The target is an MmcQ/YjbR family DNA-binding protein from Alphaproteobacteria.

Target sequence: MTTRDLTNKICASLPGSENSDPWKDVGKSADHDGPRHDVWKIGGKMYACVGSKTPGVSVKTDSIETAQMLIDVGLGTKAPYFHRSWVLLNEDVDEDELRHRLIGAYKIIRGKLTKKAQAALPPFEG

Starting nanobody, numbered sequentially rather than by an antibody scheme: DVQLQASGGGSVQAGGSLRLSCVASQNISSLYGIGWYRQVPGSQRERVALINRRGIIYAGSVEGRFTISRDNAKNSIYLQMNNLKPEDSAVYYCRAYLRGGYWGQGTQVTVSS

The predicted pose of the binder on its target:
Amino acid sequence: MTTRDLTNKICASLPGSENSDPWKDVGKSADHDGPRHDVWKIGGKMYACVGSKTPGVSVKTDSIETAQMLIDVGLGTKAPYFHRSWVLLNEDVDEDELRHRLIGAYKIIRGKLTKKAQAALPPFEG
Amino acid sequence: DVQLQASGGGSVQAGGSLRLSCVASQNISSLYGIGWYRQVPGSQRERVALINRRGIIYAGSVEGRFTISRDNAKNSIYLQMNNLKPEDSAVYYCRAYLRGGYWGQGTQVTVSS
């Protein structure tokens, strides 16, 4: 199972989590029939992204310090085009760490939604 | 949780040596990283030396003078600090990385002119 497949499986299981491919969704990409992007959102806000050409998965973390820690210990690199609190996790990250980081990213972004937006989502107890 | 116990601090003249030790509560080979940080009052903690799964990282200011090592049988890491300078005076902390970062108690290092 690829990192993309595992990411998509985990993210699809999270309540209210939505997948999109912005290039295919808007019909503007020269890569329309090329490798897909998987952008994962909660309440319309991105928490994880698997790019079409860059290996690994970009995830939101709770701080610049956390992102730097993951880089320091060799689990990821700077996520291009994202704030420094995001990290690009390597493809060799184990499944348990990947799941932890995806669920963490989901919780961070879900918690930043308004109370009304959160109440409109299916419950999350994790 | 990883519990860490650091020791080996003390006072020494400039040019001297000290060896810091840190004992972990679990098998250190299962950690993503383990190493040493230091802090002078009023400053942020800075990374001194780190063992991760890809190798060893040193701060530029200590490279060639400090050596991090580990003993998996004793669940311990060490920091050999040679040619100490007054600017090395700080509280030294060990830190382990698993799901998050875990800190040990600090140990004071004081280097006199």
């Amino acid at each position: 199972m690829t990192t993309r497949d595992l990411t998509n499986k985990i993210c699809a299981s999270l309540p209210g989590s939505e997948n999109s491919d912005p290039w295919k969704d808007v019909g503007k990409s020269a890569d329309h029939d090329g490798p897909r992007h998987d952008v994962w959102k909660i309440g319309g806000k991105m928490y994880a992204c698997v790019g079409s050409k860059t290996p690994g998965v970009s995830v939101k973390t709770d701080s610049i310090e956390t992102a730097q820690m993951l880089i320091d210990v060799g689990l990821g690199t700077k996520a291009p085009y994202f704030h420094r609190s995001w990290v690009l996790l390597n493809e060799d990250v184990d499944e348990d760490e990947l799941r932890h980081r995806l669920i963490g990213a989901y919780k961070i972004i879900r918690g930043k939604l308004t109370k009304k937006a959160q109440a409109a989502l299916p419950p999350f107890e994790g | 949780d990883v519990q860490l116990q650091a020791s080996g601090g003390g006072s020494v003249q400039a040019g001297g040596s000290l060896r810091l030790s840190c004992v972990a509560s679990q098998n250190i080979s299962s950690l993503y990283g383990i190493g040493w940080y230091r802090q002078v009052p009023g400053s942020q903690r800075e990374r001194v030396a780190l063992i991760n799964r890809r190798g060893i990282i040193y701060a530029g200011s200590v490279e060639g003078r400090f050596t991090i090592s580990r003993d998996n049988a004793k669940n311990s890491i060490y920091l050999q600090m040679n040619n100490l300078k007054p600017e090395d005076s700080a509280v030294y902390y060990c830190r382990a990385y698993l799901r998050g970062g875990y800190w040990g108690q600090g140990t004071q290092v004081t280097v006199s002119s």

All structures and binding outcomes here are computed predictions, not measurements.

Problem: Would changing the binder's isoleucine 57 to arginine give a better predicted binder than the starting design?

Solution: No, a worse one is predicted. Ile57, in CDR2, only grazes the target's Asp72. An arginine might seem a natural partner for that acid, but the variant cannot be placed reliably on the target, so the contacts leave the loss unexplained. Ile57 stays.

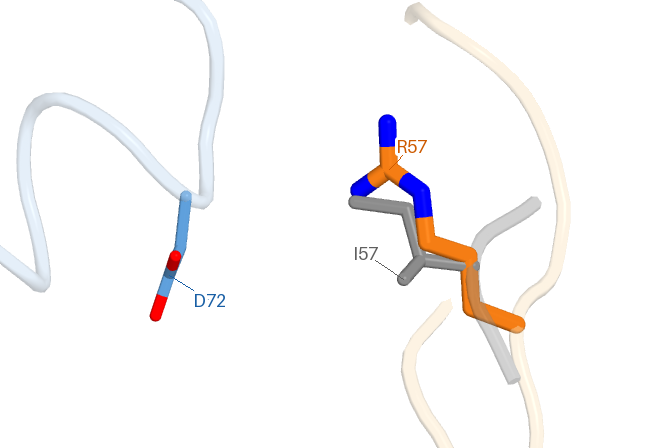
Isoleucine 57 to arginine beside the target's Asp72, with the old side chain gray, the new one orange and the target residue blue. In every panel, a dashed line is a polar contact in that particular model; a bond that most other predictions lack is treated as absent in the text.

Problem: Compared with the best design so far, does tyrosine 32 to asparagine improve modelled binding?

Solution: No, modelled binding declines. Tyr32, in CDR1, rests against the target's Val73, Leu75 and Glu97 and hydrogen-bonds to Asp94. With asparagine, no dependable binding mode emerges. It is probably too small to cover the hydrophobic pair and reach the acid, and Tyr32 is kept.

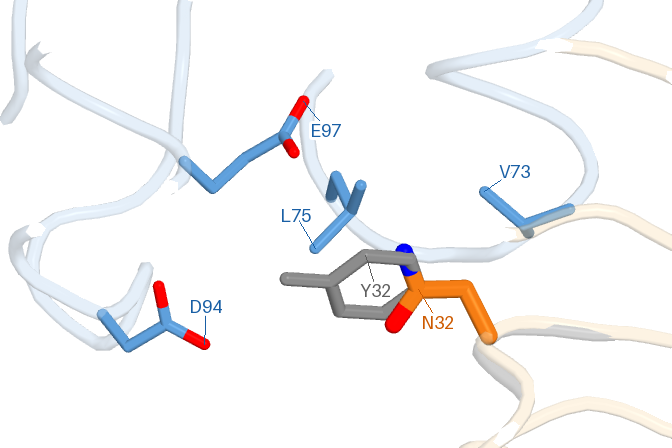
Tyrosine 32 to asparagine, overlaid on the earlier pose, with the target's Val73, Leu75, Asp94 and Glu97.

Problem: Is weaker binding predicted after changing leucine 50 to threonine?

Solution: Yes, weaker binding is predicted. Leu50, in CDR2, lies against the target's Asp72, while the threonine variant's position on the target is uncertain. Threonine is shorter and branches next to the backbone, so it may not fill the same space. Leu50 remains.

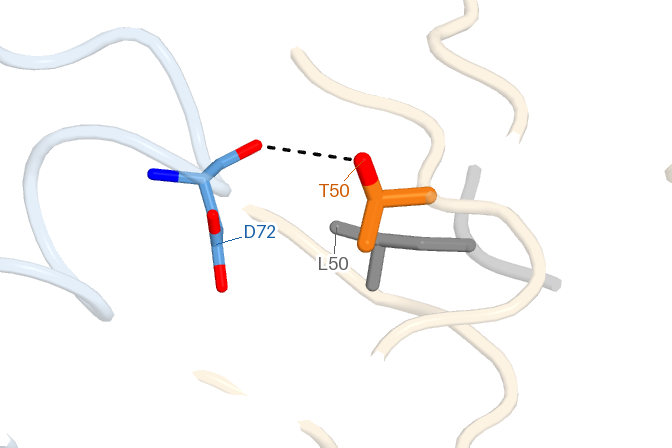
Leucine 50 to threonine, with the target's Asp72.

Problem: What does asparagine 52 to tyrosine do to the predicted interaction?

Solution: It loosens the predicted interaction. Asn52, in CDR2, hydrogen-bonds to the backbone of the target's Asp72 and touches Val73. The tyrosine variant finds no convincing fit, perhaps because a rigid, largely nonpolar ring is a poor neighbour for exposed backbone. The substitution is dropped.

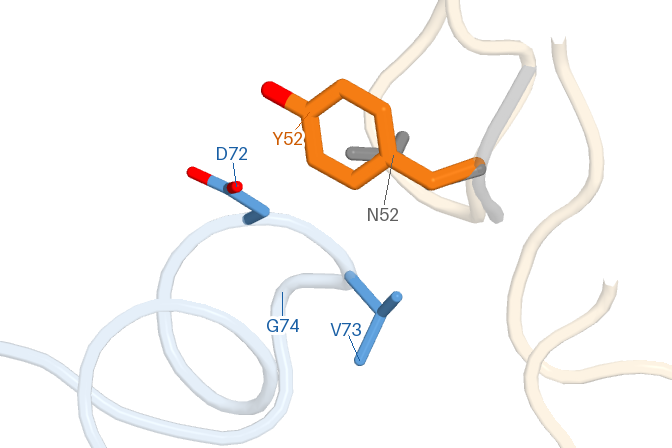
Asparagine 52 to tyrosine, overlaid on the earlier pose, with the target's Asp72, Val73 and Gly74.

Problem: Is the binder expected to keep, gain or lose binding with arginine 54 to lysine?

Solution: It is expected to keep it. Arg54, in CDR2, lies against the target's Gly74 and forms a salt bridge with Asp92. Lysine loses the bridge and only brushes Gly74 and Asn90. Meanwhile the binder's Tyr97 gains contact with the target's Leu70 and Leu75 and a hydrogen bond to Arg101, which may compensate. With no clear gain, Arg54 stays.

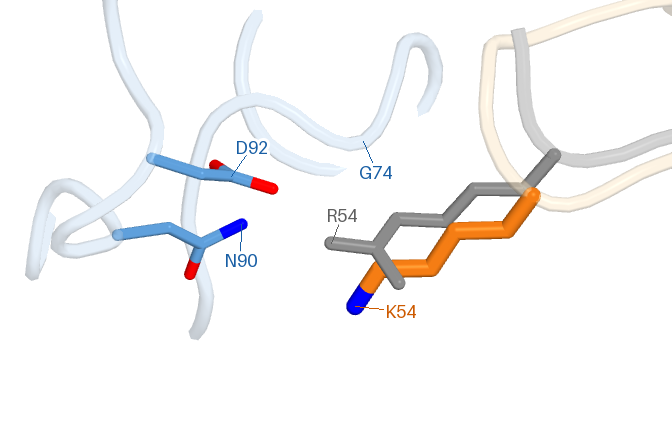
Arginine 54 to lysine, with the target's Gly74, Asn90 and Asp92.

Problem: Is the binder predicted to bind better with asparagine 52 to arginine?

Solution: Yes, better binding is predicted, and this becomes the best design so far. Arg52 still rests on the target's Val73 but lacks asparagine's hydrogen bond to the Asp72 backbone, so the contacts do not explain the gain. A flexible, positively charged side chain may simply suit this acidic surface.

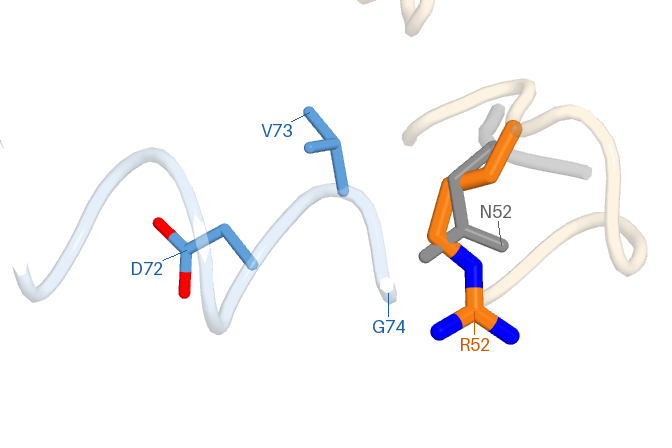
Asparagine 52 to arginine, with the target's Asp72, Val73 and Gly74.

Problem: Would adding leucine 50 to isoleucine give a better predicted binder than the Arg52 design?

Solution: No, a worse one is predicted, so Leu50 stays. Isoleucine touches the target's Val73 instead of Asp72, and the binder shifts. Its Tyr37 and Arg47 now hydrogen-bond to the target's backbone at Asp72, and its Arg52 does so at Gly74. However, Tyr37 loses its earlier bond to Asp72, and the binder's Tyr32 loses its packing against the target's Leu75 and its bond to Glu97. Moving a branch closer to the backbone seems enough to disturb the wider fit.

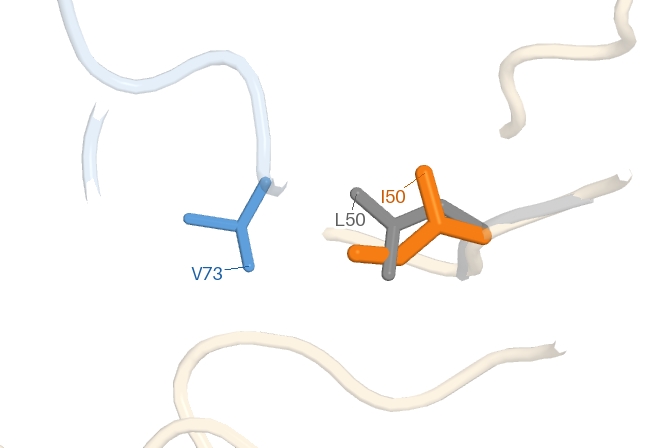
Leucine 50 to isoleucine, with the old binder overlaid on the new pose beside the target's Val73.

Problem: Does arginine 52 to isoleucine improve modelled binding over the best design so far?

Solution: No, modelled binding falls. Arg52 leans on the target's Val73, which might suggest a hydrophobic replacement, yet isoleucine yields no trustworthy complex. The position may need a polar tip as well as carbon atoms to pack with. Arg52 is retained.

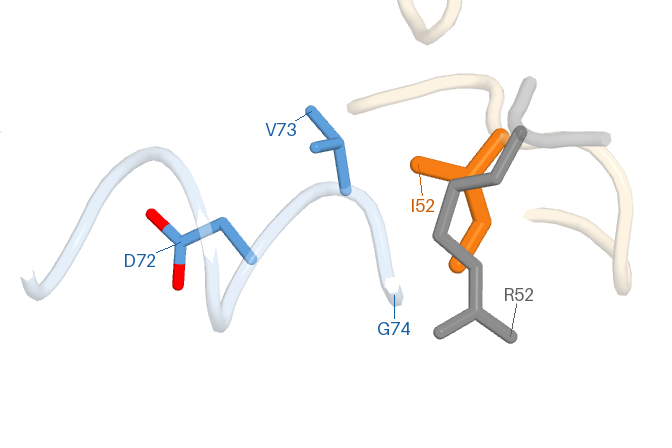
Arginine 52 to isoleucine, with the target's Asp72, Val73 and Gly74.

Problem: Is the binder expected to bind less well with glycine 33 to tyrosine?

Solution: Yes, weaker binding is expected. Gly33, in CDR1, makes only glancing contact with the target's Val73, and the tyrosine variant has no well-defined placement. Light contact need not mean spare room: glycine may be what lets the target come close. Gly33 stays.

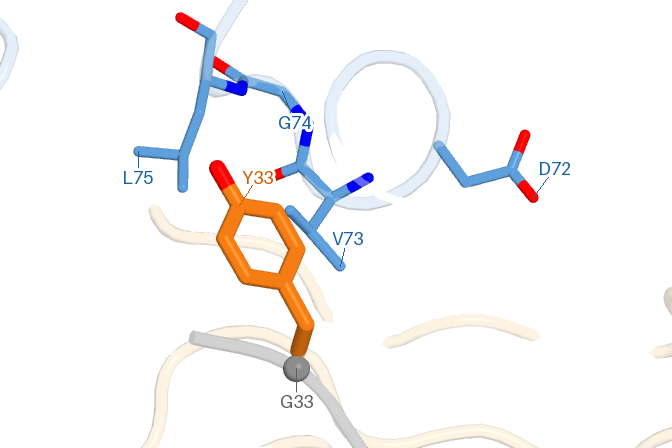
Glycine 33 to tyrosine, overlaid on the earlier pose, with the target's Asp72, Val73, Gly74 and Leu75.

Problem: What does glycine 101 to serine do to the modelled interaction?

Solution: Nothing notable; the modelled interaction holds. The binder's Gly101, in CDR3, just reaches the target's Met69. Serine makes no lasting contact, and the binder's Tyr37 loses its hydrogen bond to the target's Asp72. A small polar group apparently offers methionine little, and the substitution is not carried forward.

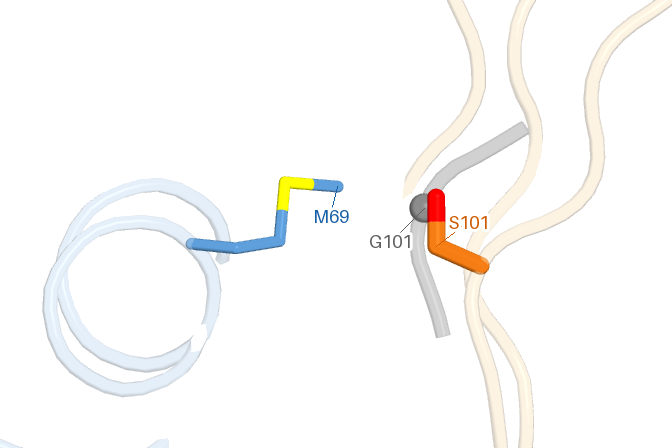
Glycine 101 to serine, with the target's Met69.

Problem: With arginine 99 to glutamate, is the binder expected to keep, gain or lose binding?

Solution: It is expected to keep it, despite the reversed charge. Arg99, in CDR3, forms a salt bridge with the target's Glu97, rests on His100 and makes a backbone hydrogen bond to Arg101. Glutamate instead hydrogen-bonds to His100 and pairs with Arg101, so this patch offers partners for either charge.

Elsewhere, the binder's Tyr32 gains contacts with the target's Met69 and Arg101. The target's Asp72 picks up the binder's Tyr97 but loses its interactions with Tyr37, Arg47 and Leu50. The exchanges seem to cancel, and Arg99 stays.

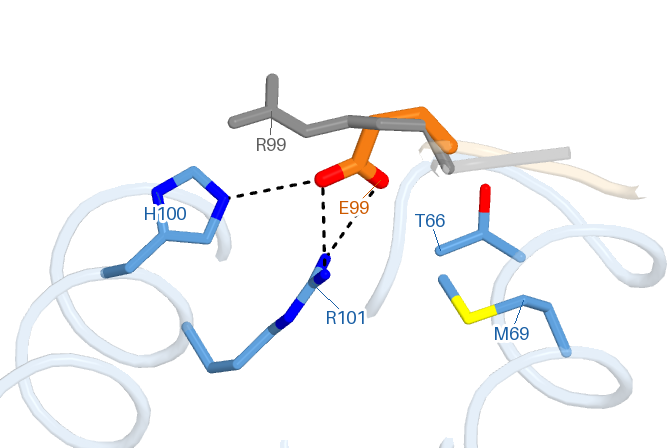
Arginine 99 to glutamate, with the old binder overlaid on the new pose beside the target's Thr66, Met69, His100 and Arg101.

Problem: Is binding predicted to be better with tyrosine 97 to asparagine?

Solution: No, it is predicted to be far worse. The binder's Tyr97, in CDR3, covers the target's Met69 and Val73, and without it no credible arrangement is found. A broad ring suits these hydrophobic helix residues, whereas a small amide probably leaves them uncovered. Tyr97 is kept.

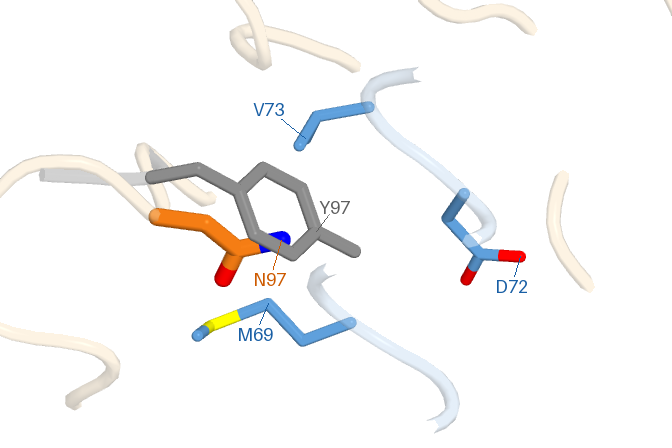
Tyrosine 97 to asparagine, overlaid on the earlier pose, with the target's Met69, Asp72 and Val73.

Problem: Would glycine 33 to phenylalanine give a better predicted binder than the best design so far?

Solution: No, the prediction is a worse binder. Gly33 skims the target's Val73, while the phenylalanine variant cannot be positioned with confidence. Since tyrosine also fares worse here, the likely trouble is the ring's bulk rather than the hydroxyl. Gly33 remains.

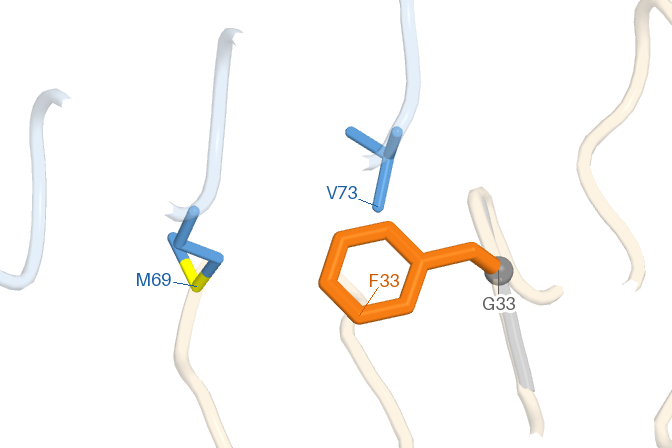
Glycine 33 to phenylalanine, overlaid on the earlier pose, with the target's Met69 and Val73.

Problem: Does computed binding improve with arginine 52 to leucine?

Solution: No, computed binding declines sharply. Arg52 sits against the target's Val73, but the leucine variant settles into no reliable orientation. Tyrosine, isoleucine and leucine all lose ground here, suggesting that the site prefers a strongly polar or charged end despite the neighbouring valine. Arg52 stays.

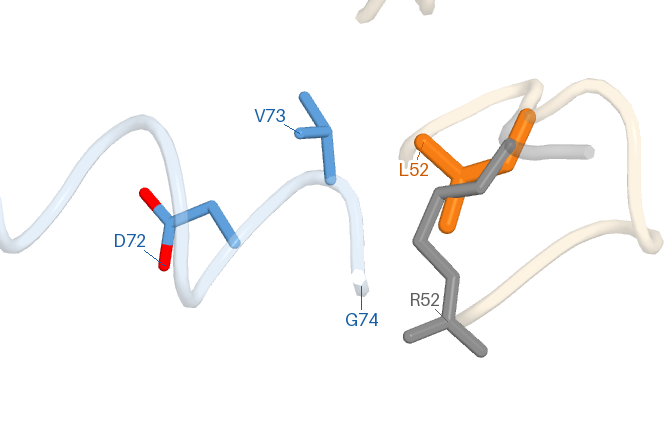
Arginine 52 to leucine, with the target's Asp72, Val73 and Gly74.

Problem: Is weaker binding predicted with glycine 101 to valine?

Solution: No, better binding is predicted, and Val101 joins Arg52 in the best design so far. Valine packs against the target's Met69, which glycine hardly reaches, plausibly supplying the nonpolar surface that serine lacks. The target's Glu65 also gains a salt bridge with the binder's Arg45 and contact with its Arg95. The binder's Tyr32 switches its hydrogen bond from the target's Glu97 to Asp94.

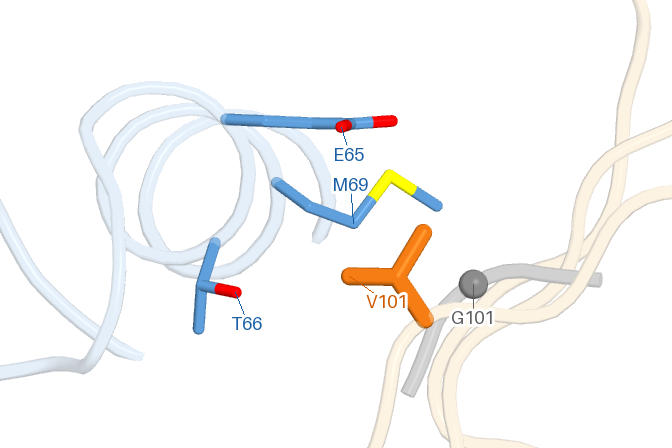
Glycine 101 to valine, with the target's Glu65, Thr66 and Met69.

Problem: What does arginine 54 to asparagine do to the predicted interaction?

Solution: The predicted interaction loosens. The salt bridge from Arg54 to the target's Asp92 disappears, and asparagine makes only faint contact with the target's Val73. Lysine also loses that bridge, at no evident cost, so length and positive charge may matter more than the particular pairing. Arg54 is retained.

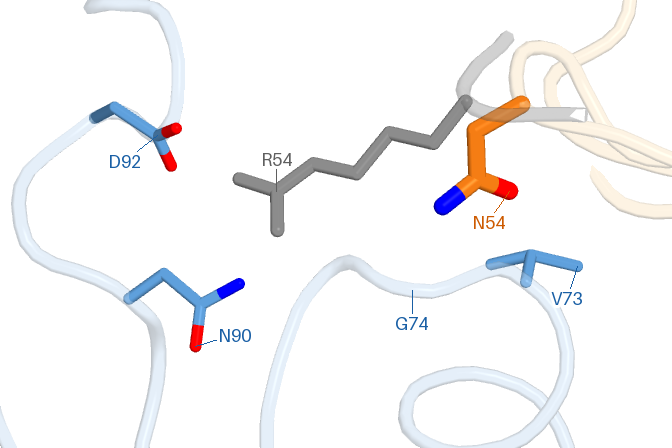
Arginine 54 to asparagine, with the target's Val73, Gly74, Asn90 and Asp92.

Problem: Should one expect to keep, gain or lose binding with leucine 50 to valine?

Solution: A large loss is expected. Leu50 now lies against both Asp72 and Val73 of the target, and the valine variant has no clear binding mode. Valine, threonine and isoleucine all branch at the first side-chain carbon, which suggests that leucine's more distant branch is the shape that fits. Leu50 stays.

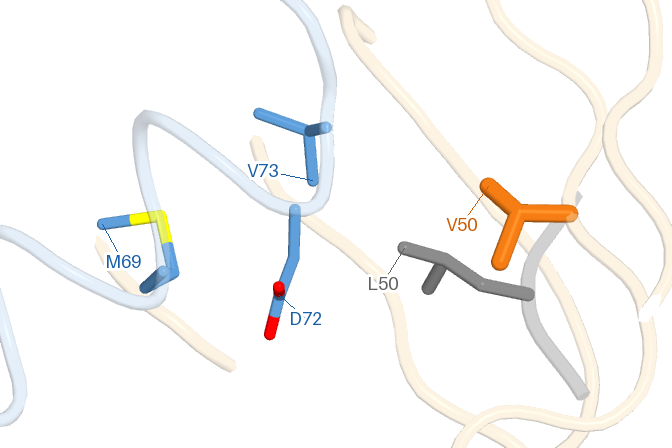
Leucine 50 to valine, with the target's Met69, Asp72 and Val73.

Problem: Does the modelled binder bind better with arginine 99 to histidine?

Solution: Yes, modelled binding is better, and His99 is carried forward. At this stage Arg99 forms salt bridges with the target's Asp96 and Glu97 and backbone hydrogen bonds to His100 and Arg101. Histidine gives up the bridges and the Arg101 bond, but nestles against Asp96, Glu97 and His100, hydrogen-bonds to Glu97 and keeps the backbone bond to His100. The binder's Tyr32 loses its packing against the target's Val73. Given glutamate's neutral result, a compact polar fit seems to count for more here than charge.

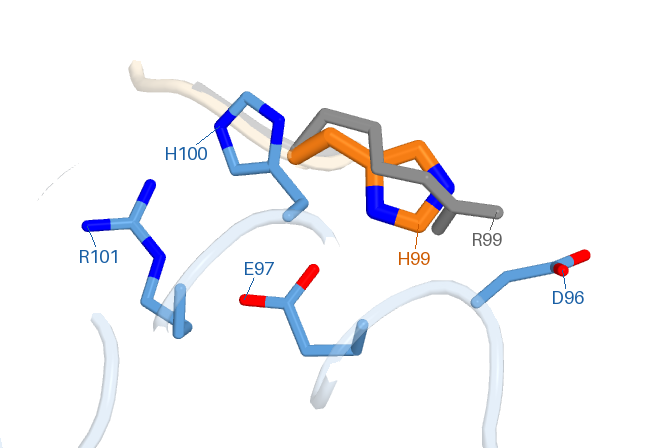
Arginine 99 to histidine, with the target's Asp96, Glu97, His100 and Arg101.

Problem: Would arginine 95 to serine give a better predicted binder than the best design so far?

Solution: Yes, a better binder is predicted, and Ser95 is adopted. Arg95, in CDR3, lies against the target's Glu65 and Met69 and forms a salt bridge with Glu65. Serine only grazes Met69, but the binder's framework Trp103 now packs against that methionine, while its Arg47 loses packing against the target's Asp72. Removing the long side chain may make room for a tryptophan contact worth more than the salt bridge.

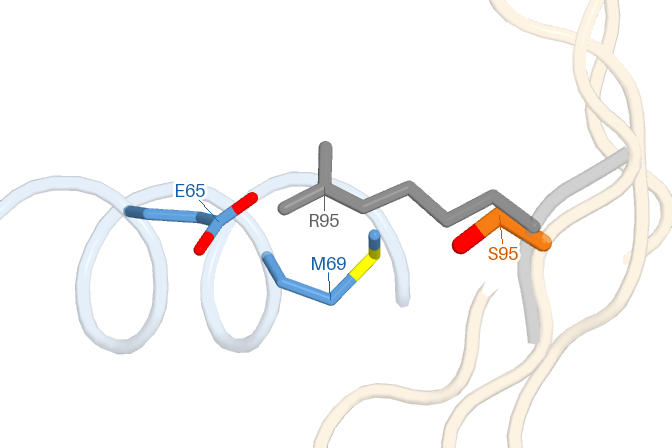
Arginine 95 to serine, with the target's Glu65 and Met69.

The best design overall combines asparagine 52 to arginine, arginine 95 to serine, arginine 99 to histidine and glycine 101 to valine. It is predicted to bind far better than the start, and its interface is modelled with confidence.

Final sequence: DVQLQASGGGSVQAGGSLRLSCVASQNISSLYGIGWYRQVPGSQRERVALIRRRGIIYAGSVEGRFTISRDNAKNSIYLQMNNLKPEDSAVYYCSAYLHGVYWGQGTQVTVSS

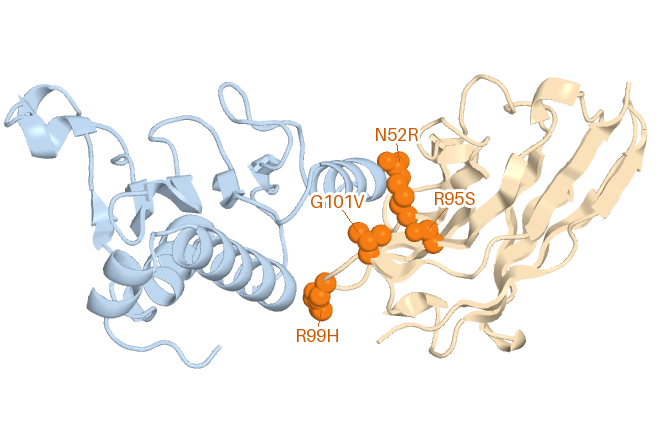
The whole final complex, with the target pale blue, the binder pale orange and the side chains that differ from the start as orange spheres.

For this target, the predictions favor covering the hydrophobic patch of Met69, Leu70, Val73 and Leu75 with side chains that can also bond to its charged rim. The binder's Tyr97 spans that patch and hydrogen-bonds to the target's Glu97 and Arg101, while its Tyr32 covers Leu75 and bonds to the target's Asp94. Around the target's Met69, they favor nonpolar surface from the binder's Val101, Tyr37 and Trp103, with a small residue at position 95.

Near the target's Asp72 and Val73, they favor leucine at binder position 50 and arginine at 52, supported by bonds from the framework's Tyr37 and Arg47 to Asp72. Binder position 54 suits a long, positive side chain, and position 99 does best with histidine among the residues tried.

The substitutions to avoid in the binder are asparagine at 32, 54 or 97, aromatic bulk at 33, branching next to the backbone at 50, largely hydrophobic residues at 52 and arginine at 57. Although the target's surface is acidic, the predictions favor positive charge only at some positions, and elsewhere close packing appears to outweigh a salt bridge.